A tryptophan on a strand of the target, a DUF3830 family protein, was the landmark of this binding site, which also took in a tyrosine, a second tryptophan and loops bearing proline, isoleucine and arginine. The binder was a helical minibinder of 79 residues.

Target sequence: MKYIVLKAREIGELKARLLTDKAPETCAKFWEALPLQVSLSTWGDELYGTIPVDIGAENPREEFEIGDIAYWLQGSGFCILYGRTPASTSDKPRLISPGNPLAKIEGDVSVFKGLRGLKLTVEREEE

Starting design: GEEEEIEELFRRVLANEELRELLEEMLEFFAEVIGSEVKEYRKSGGEESREEFIEELRRKAVEFVEDMIRYLREKVEEQ

In silico complex, binder last:
Amino acid sequence: MKYIVLKAREIGELKARLLTDKAPETCAKFWEALPLQVSLSTWGDELYGTIPVDIGAENPREEFEIGDIAYWLQGSGFCILYGRTPASTSDKPRLISPGNPLAKIEGDVSVFKGLRGLKLTVEREEE
Amino acid sequence: GEEEEIEELFRRVLANEELRELLEEMLEFFAEVIGSEVKEYRKSGGEESREEFIEELRRKAVEFVEDMIRYLREKVEEQ
């Protein structure tokens, strides 16, 4: 199991498990690019920001579960999904266009509620 | 009617700082999506005609506005 750590003043540290079973190539390319500094903007209950990783479609979908992290294909985006977005048709998060599964946050995602943006460090979890 | 409902919605949205910020974030996101569509069109080397591309943008803009209005209504109800 490969884990990443999300670090920011506003949230502290959160772990997320890479979804290698759902998107192995996405996870591998993302892993090789770490560590990253990501500037995230808010779109409903989604924080998103472009990352310097070019990844093709892999098991893409628009609808996700609360706590998912997705790679947004159109914008090369790192997307943290913690509730409804303006594109949602239910209480589940929904991207504006397809994204690959990337990771699942293990922890309380309510820490993201109310943020107007976030500067995030993403690192590989050390052993 | 529908025009009066939309006018009242935006009156409520603009009167609330949190909802104004939400509106601004949605408009900023829309601009980024449109920007990426333009970049992709340019990279395709004219795979679509210009007229077809503009019509596609029009459809996306309508969808964005519809989604935005629906989302704002829900947020106003949560107030």
């Amino acid at each position: 199991m490969k884990y990443i750590v999300l670090k920011a003043r506003e949230i502290g540290e959160l772990k997320a498990r890479l979804l290698t079973d759902k998107a192995p190539e996405t996870c591998a390319k993302f892993w090789e690019a770490l560590p990253l500094q990501v500037s995230l903007s808010t779109w409903g209950d989604e924080l998103y920001g472009t990352i310097p990783v070019d990844i093709g479609a892999e098991n893409p979908r628009e609808e996700f579960e609360i706590g998912d992290i997705a790679y947004w294909l159109q914008g090369s985006g790192f997307c943290i999904l913690y509730g409804r977005t303006p594109a949602s048709t239910s209480d589940k998060p929904r991207l504006i266009s397809p994204g690959n599964p990337l990771a699942k946050i293990e922890g309380d995602v309510s820490v993201f509620k109310g943020l107007r943006g976030l500067k995030l460090t993403v690192e590989r979890e050390e052993e | 009617g529908e025009e009066e409902e939309i006018e009242e919605l935006f009156r409520r949205v603009l009167a609330n700082e949190e909802l104004r910020e939400l509106l601004e974030e949605m408009l900023e996101f829309f601009a980024e999506v449109i920007g990426s569509e333009v970049k992709e069109y340019r990279k395709s080397g004219g795979e679509e005609s210009r007229e077809e591309f503009i019509e596609e943008l029009r459809r996306k803009a309508v969808e964005f506005v519809e989604d935005m209005i629906r989302y704002l209504r829900e947020k106003v109800e949560e107030q």

Every structure and effect on binding here was computed, so each is a plausible guess and not a measurement.

At the start, the binder's second helix set Phe29 against the target's Trp43, Tyr48, Trp72 and Ile96, with polar residues reaching the target's Arg116 and Gln74 on either side. The third helix met the target loop around Arg84 and Pro86. All changes below were to the binder, each round building on the best design so far.

Round 1 made F29H, at the phenylalanine lying against the target's Trp43, Tyr48, Trp72 and Ile96. Think of it as a predicted upgrade to binding, and it was carried forward. Histidine kept those neighbours and added a hydrogen bond to Tyr48, probably because it offered polar atoms within a similarly flat ring.

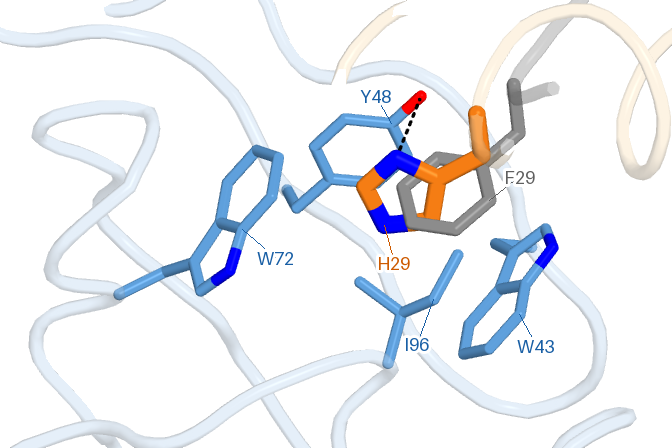
F29H, with the old side chain in gray, the new one in orange and the target's Trp43, Tyr48, Trp72 and Ile96 in blue. Each close-up shows one of several predicted models, with close polar atoms joined by dashes; the text follows the consensus of the predictions, so the two can differ.

Round 2 combined Y71P and E74R in the third helix. Tyr71 had rested on the target's Thr85 and Pro86, and Glu74 had formed a salt bridge with its Arg84. Under these changes, predicted affinity went down sharply, and they were dropped. The variant could not be placed reliably. Proline may have disrupted the helix, and the new arginine may have repelled Arg84.

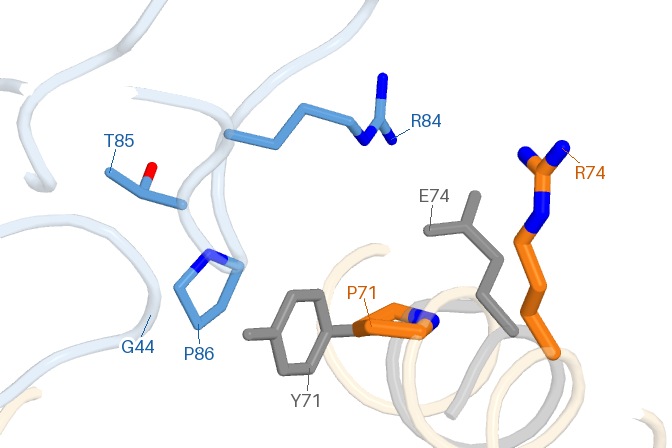
Y71P and E74R, laid onto the earlier design's pose, beside the target's Gly44, Arg84, Thr85 and Pro86.

Round 3 tried V33I, enlarging a second-helix valine that touched the target's Trp72 and Ile96. I'd call it a heavy loser for predicted binding, and it was discarded. No dependable binding arrangement emerged, so contacts could not explain the loss, though room for the extra carbon may have been scarce.

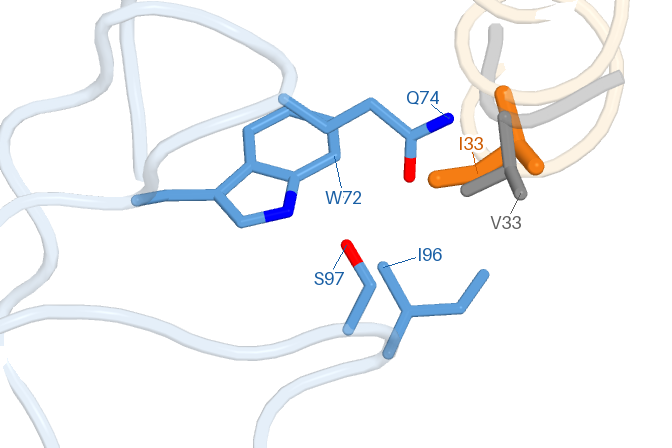
V33I with the target's Trp72, Gln74, Ile96 and Ser97.

Round 4 brought E21Q, D67N and Y71L. Glu21 had paired with the target's Arg116, Asp67 had grazed its Pro86 and Ala87, and Tyr71 had covered its Thr85 and Pro86. The variant's modelled grip loosened greatly, and it was set aside. Gln21 hydrogen-bonded to Arg116, Asn67 bonded to the target's Arg84 and loop backbone, and Leu71 still lay on that loop. However, the binder's Glu25, His29 and Glu32 lost links to the target's Thr42, Ile96 and Tyr48, respectively. Those losses and the missing salt bridge perhaps outweighed the gains.

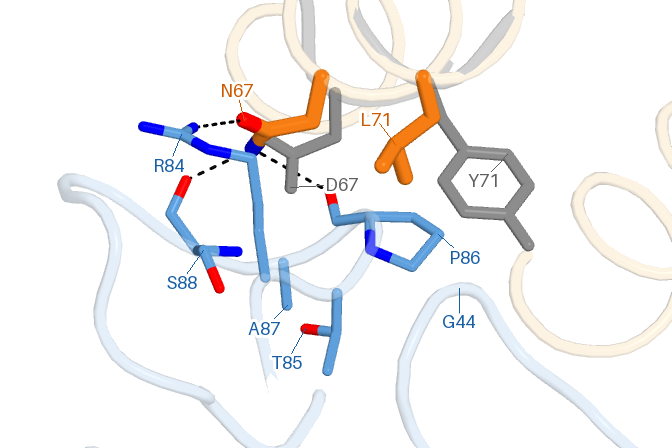
Y71L and D67N, with the old binder laid onto the new pose, near the target's Gly44 and Arg84 through Ser88.

Round 5 made E21W, E25Y and H29L. Both glutamates had formed salt bridges with the target's Arg116, while His29 had sat among its aromatic rings, bonded to Tyr48. So, against the best design so far, the variant was predicted to bind far more weakly and was not kept. Its position on the target was uncertain. Removing the acids and the histidine's polar ring plausibly hurt, but no change could be singled out.

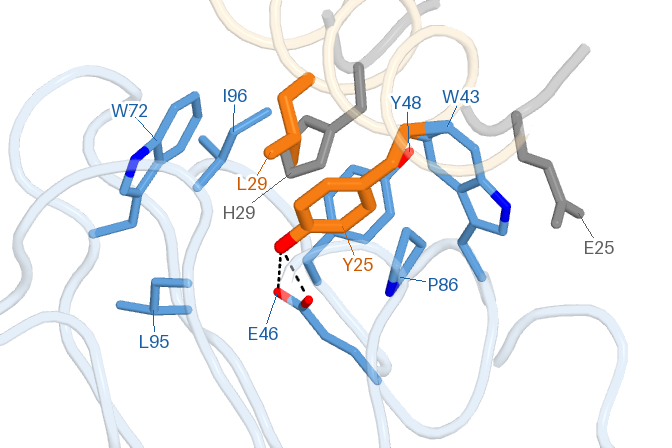
H29L and E25Y amid target residues including Trp43, Tyr48, Trp72 and Ile96.

Round 6 paired M26N with E63H. Met26, in the second helix, had leaned on the target's Pro86, and Glu63, in the third, had no lasting target contact. Following these changes, the complex showed improved binding in the prediction, and both were adopted. Asn26 stayed against Pro86 and gained a hydrogen bond to the target's Trp43, while His63 found no steady partner. That pointed to the asparagine, although neither change was tested alone.

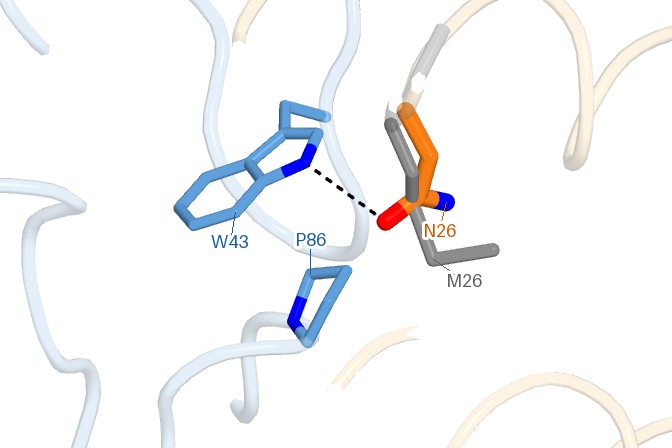
M26N beside the target's Trp43 and Pro86.

Round 7 tested E28N, at a second-helix glutamate with no regular partner on the target. Think of it as neutral for predicted binding, so Glu28 stayed. The asparagine was equally unengaged, which probably explained the result.

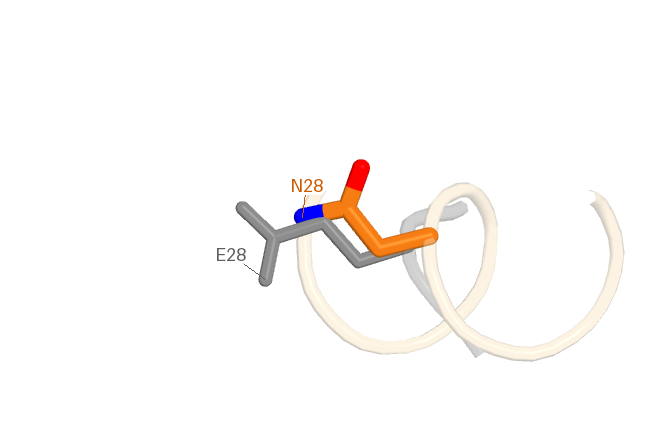
E28N, with no target residue near enough to be drawn.

Round 8 made E25D, shortening the acid that touched the target's Thr42 and paired with its Arg116. Under this change, computed affinity held steady, and the design stayed as it was. Aspartate preserved those contacts and also met the target's Trp43, suggesting that either length of acid could serve.

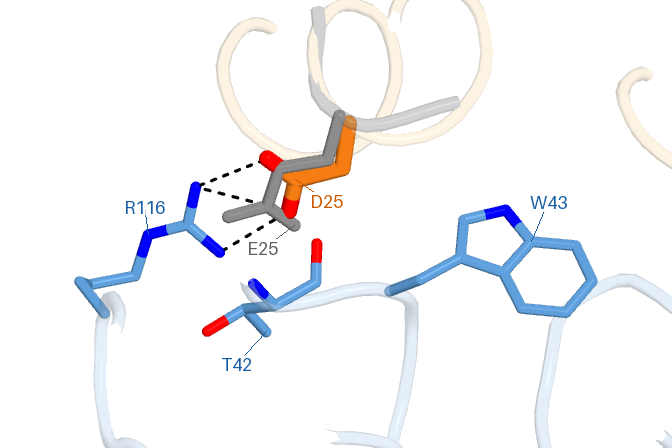
E25D with the target's Thr42, Trp43 and Arg116.

Round 9 combined E21Y and Y71N. Glu21 had made a salt bridge to the target's Arg116, and Tyr71 had lain across its Gly44, Thr85 and Pro86. I'd call the pair a major loser for expected binding, and neither was retained. There was no trustworthy placement to inspect. Losing a charge pair or the ring's broad contact with the loop could each have contributed.

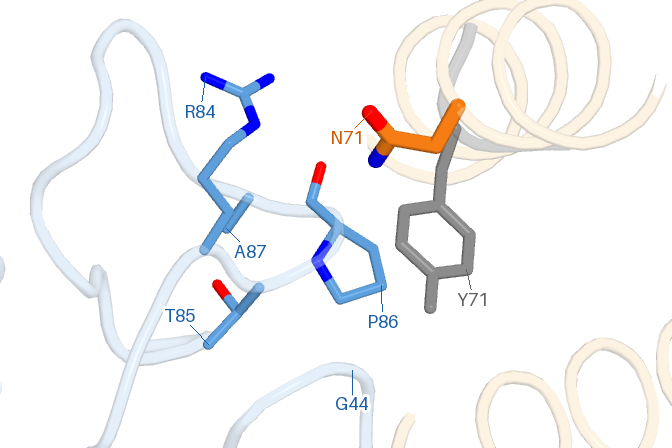
Y71N, laid onto the earlier design's pose, near the target's Gly44 and Arg84 through Ala87.

Round 10 tried E18P and E25I in the second helix. Glu18 had only brushed the target's Arg116, whereas Glu25 had paired with it and touched the target's Thr42. The predicted grip loosened severely, and both changes were dropped. The binding geometry was unresolved, leaving helix strain from proline and loss of the acid at position 25 as possible causes.

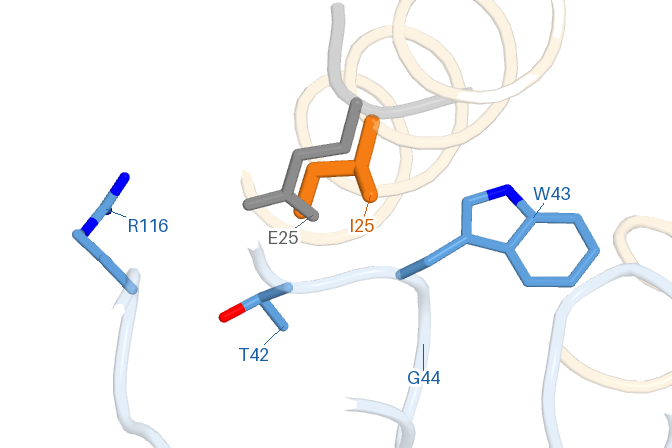
E25I with the target's Thr42, Trp43, Gly44 and Arg116.

Round 11 made E18D, at the glutamate on the fringe of the target's Arg116. So, the variant and the best design so far were predicted to bind about equally, and Glu18 remained. Asp18 formed a salt bridge with Arg116 as the binder's Glu25 lost its own, apparently an even trade.

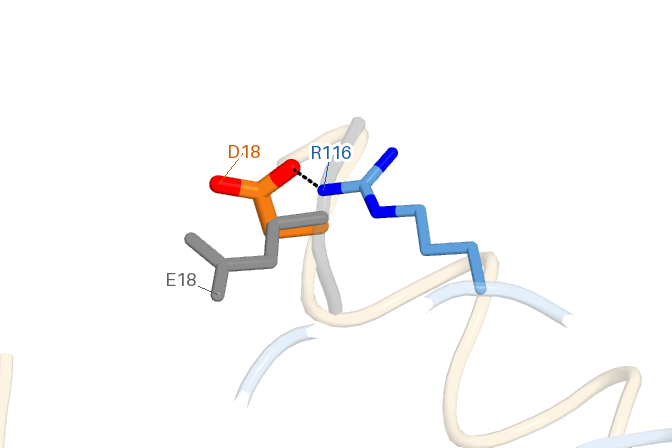
E18D beside the target's Arg116.

Round 12 brought E18M, V33I and E74Y. Glu18 had skimmed the target's Arg116, Val33 had touched its Trp72 and Ile96, and Glu74 had paired with its Arg84. Following these changes, the modelled complex showed impaired binding, and none was kept. Met18 had no stable contact, Ile33 added the target's Gln74 to its neighbours, and Tyr74 lay against Arg84 without a salt bridge. The binder's Glu25 also lost its bridge to Arg116. Lost charge pairing may have mattered, as may the isoleucine, though the contacts did not explain why V33I had fared even worse alone.

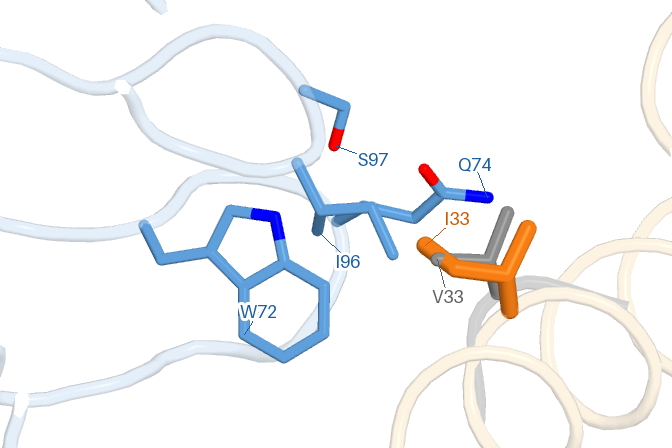
V33I among the target's Trp72, Gln74, Ile96 and Ser97.

Round 13 tested E18M alone, removing the acid's faint contact with the target's Arg116. Think of it as a neutral change for computed binding, and it was not adopted. Methionine again made no lasting contact, suggesting that the previous loss came from position 33, position 74 or both.

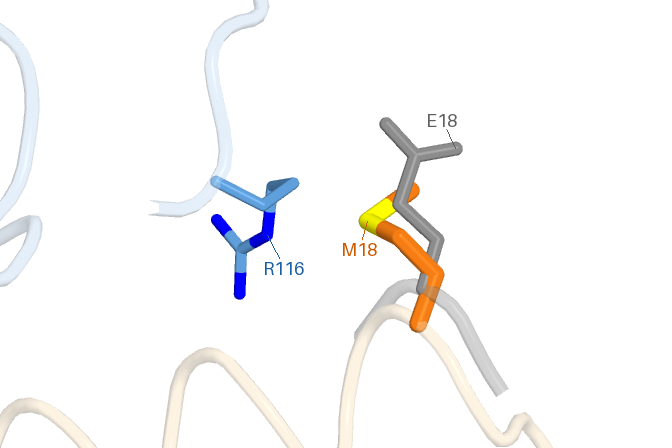
E18M near the target's Arg116.

Round 14 combined E25D, E32V and E40R along the second helix. Glu25 had engaged the target's Thr42 and Arg116, Glu32 had hydrogen-bonded to its Tyr48, and Glu40 had no steady partner. Under these changes, predicted affinity went up, and all were carried forward. Asp25 kept the old contacts, Val32 settled against the target's Trp72, and Arg40 stayed unengaged. The binder's Glu28 also gained a hydrogen bond to the target's Ser41. As E25D alone had been neutral, nonpolar contact between valine and tryptophan was a plausible cause, but an effect of the altered charge could not be excluded.

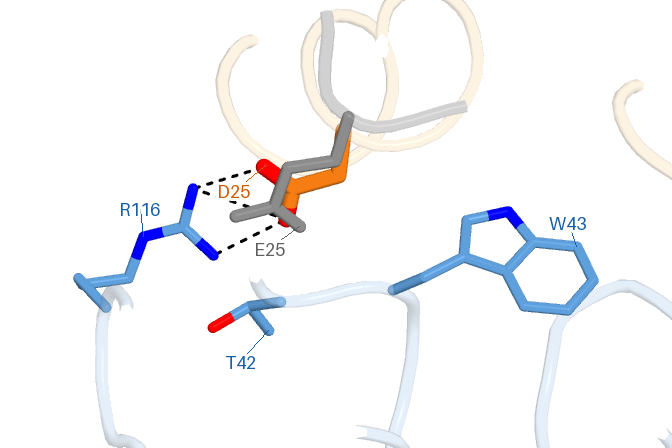
E25D beside the target's Thr42, Trp43 and Arg116.

Round 15 made N26Y, E28S and H29L, replacing side chains that had hydrogen-bonded to the target's Trp43, Ser41 and Tyr48, respectively. The variant's expected grip loosened drastically, and it was discarded. Tyr26 touched the target's Trp43 and Pro86, Ser28 scarcely reached Tyr48, and Leu29 kept the histidine's neighbours and a backbone bond. The side-chain hydrogen bonds were gone, suggesting that filling the space was not enough.

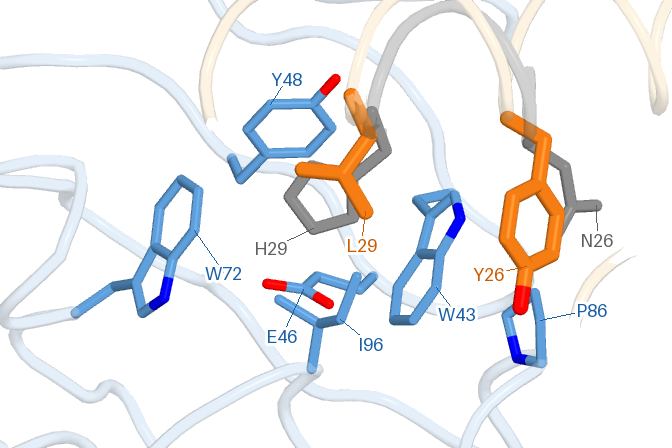
H29L and N26Y with the target's Trp43, Glu46, Tyr48, Trp72, Pro86 and Ile96.

Round 16 tried D67V, at the third-helix aspartate that hardly met the target's Pro86 and Ala87. So, against the best design so far, the variant was predicted to bind tighter and took its place. Valine nestled against the target's Trp43, Pro86, Ala87 and Ile96, a nonpolar patch that probably suited it better than a charge. Contacts with the target's Gln74 also grew, while the binder's Glu21 lost its salt bridge to the target's Arg116.

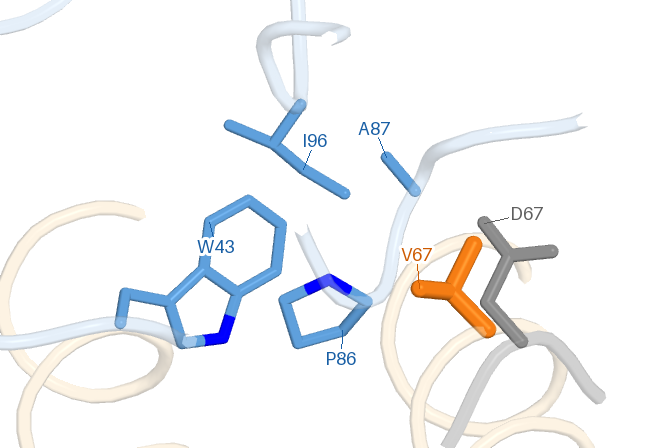
D67V with the target's Trp43, Pro86, Ala87 and Ile96.

Round 17 made H63W, at a histidine that by then rested on the target's Ile96. Following this change, the complex showed essentially unchanged predicted binding, and His63 stayed. The larger ring only grazed Ile96, so close contact here seemed to matter little.

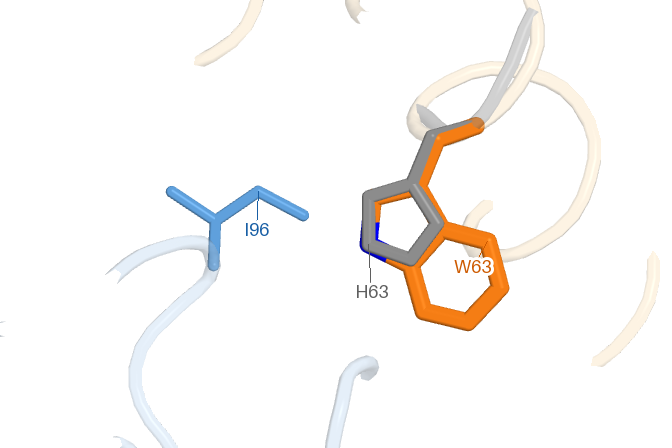
H63W beside the target's Ile96.

Round 18 tested E28R, reversing the charge of the residue bonded to the target's Ser41. Think of it as neutral for modelled binding, and it was not taken up. Arg28 sat near the like charge of the target's Arg116, and the binder's His29 lost its side-chain bond to the target's Tyr48. The contacts did not explain why this cost so little.

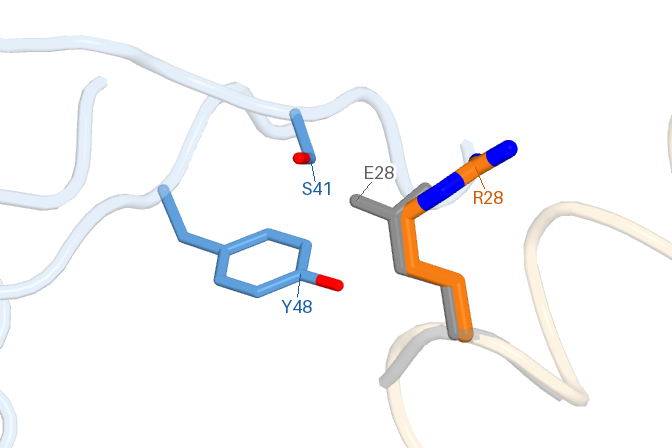
E28R with the target's Ser41 and Tyr48.

Round 19 combined E28I, S36T and H63V. Glu28 had bonded to the target's Ser41, Ser36 had bonded to its Gln74, and His63 had touched its Ile96. I'd call the set neutral for predicted binding, and it was left out. Thr36 preserved the bond to Gln74, presumably through its hydroxyl, while Ile28 merely brushed the target's Tyr48 and Val63 had no steady contact. Positions 28 and 63 again appeared tolerant.

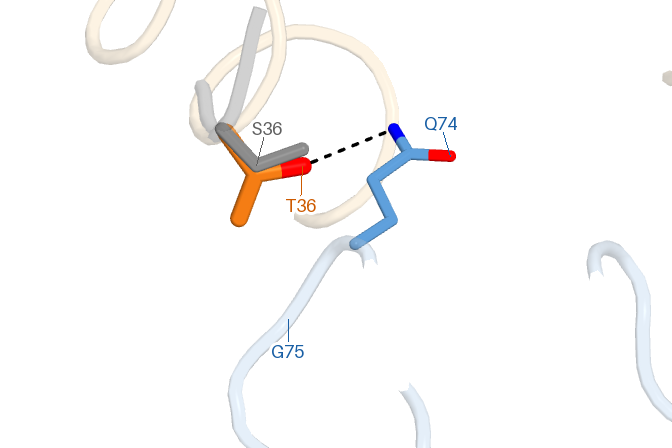
S36T beside the target's Gln74 and Gly75.

The best design overall came from round 16 and carried E25D, M26N, F29H, E32V, E40R, E63H and D67V. It was predicted to bind far better than the starting design, with a confidently modelled interface.

Final design: GEEEEIEELFRRVLANEELRELLEDNLEHFAVVIGSEVKRYRKSGGEESREEFIEELRRKAVHFVEVMIRYLREKVEEQ

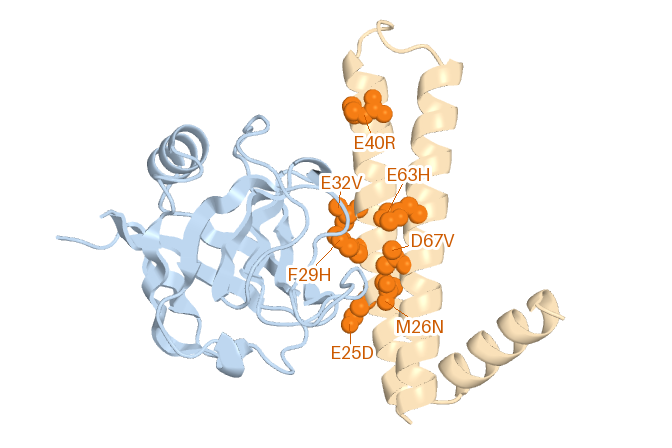
The whole final complex, with the target in pale blue, the binder in pale orange and side chains that differ from the start as orange spheres.

The predictions favored a binder that combined hydrogen bonds with compact nonpolar contacts around the target's aromatic rings. At the centre, the binder's His29 bonded to the target's Tyr48, and its Asn26 to the target's Trp43. Valines at binder positions 32 and 33 covered the target's Trp72, and another at 67 met the target patch of Trp43, Pro86, Ala87 and Ile96, alongside the binder's Phe64.

At the edges, they favored acids at binder positions 25 and 74, facing the target's Arg116 and Arg84, a small hydroxyl side chain at 36 for the target's Gln74, and tyrosine at 71 over the target's Pro86. Binder positions 28 and 63 accepted varied side chains. The clearest single change to avoid was isoleucine at 33. Prolines in the helices, leucine at 29, replacement of Tyr71 and removal of the acids at 21, 25 or 74 were also disfavored, although each was seen only in combination with other changes.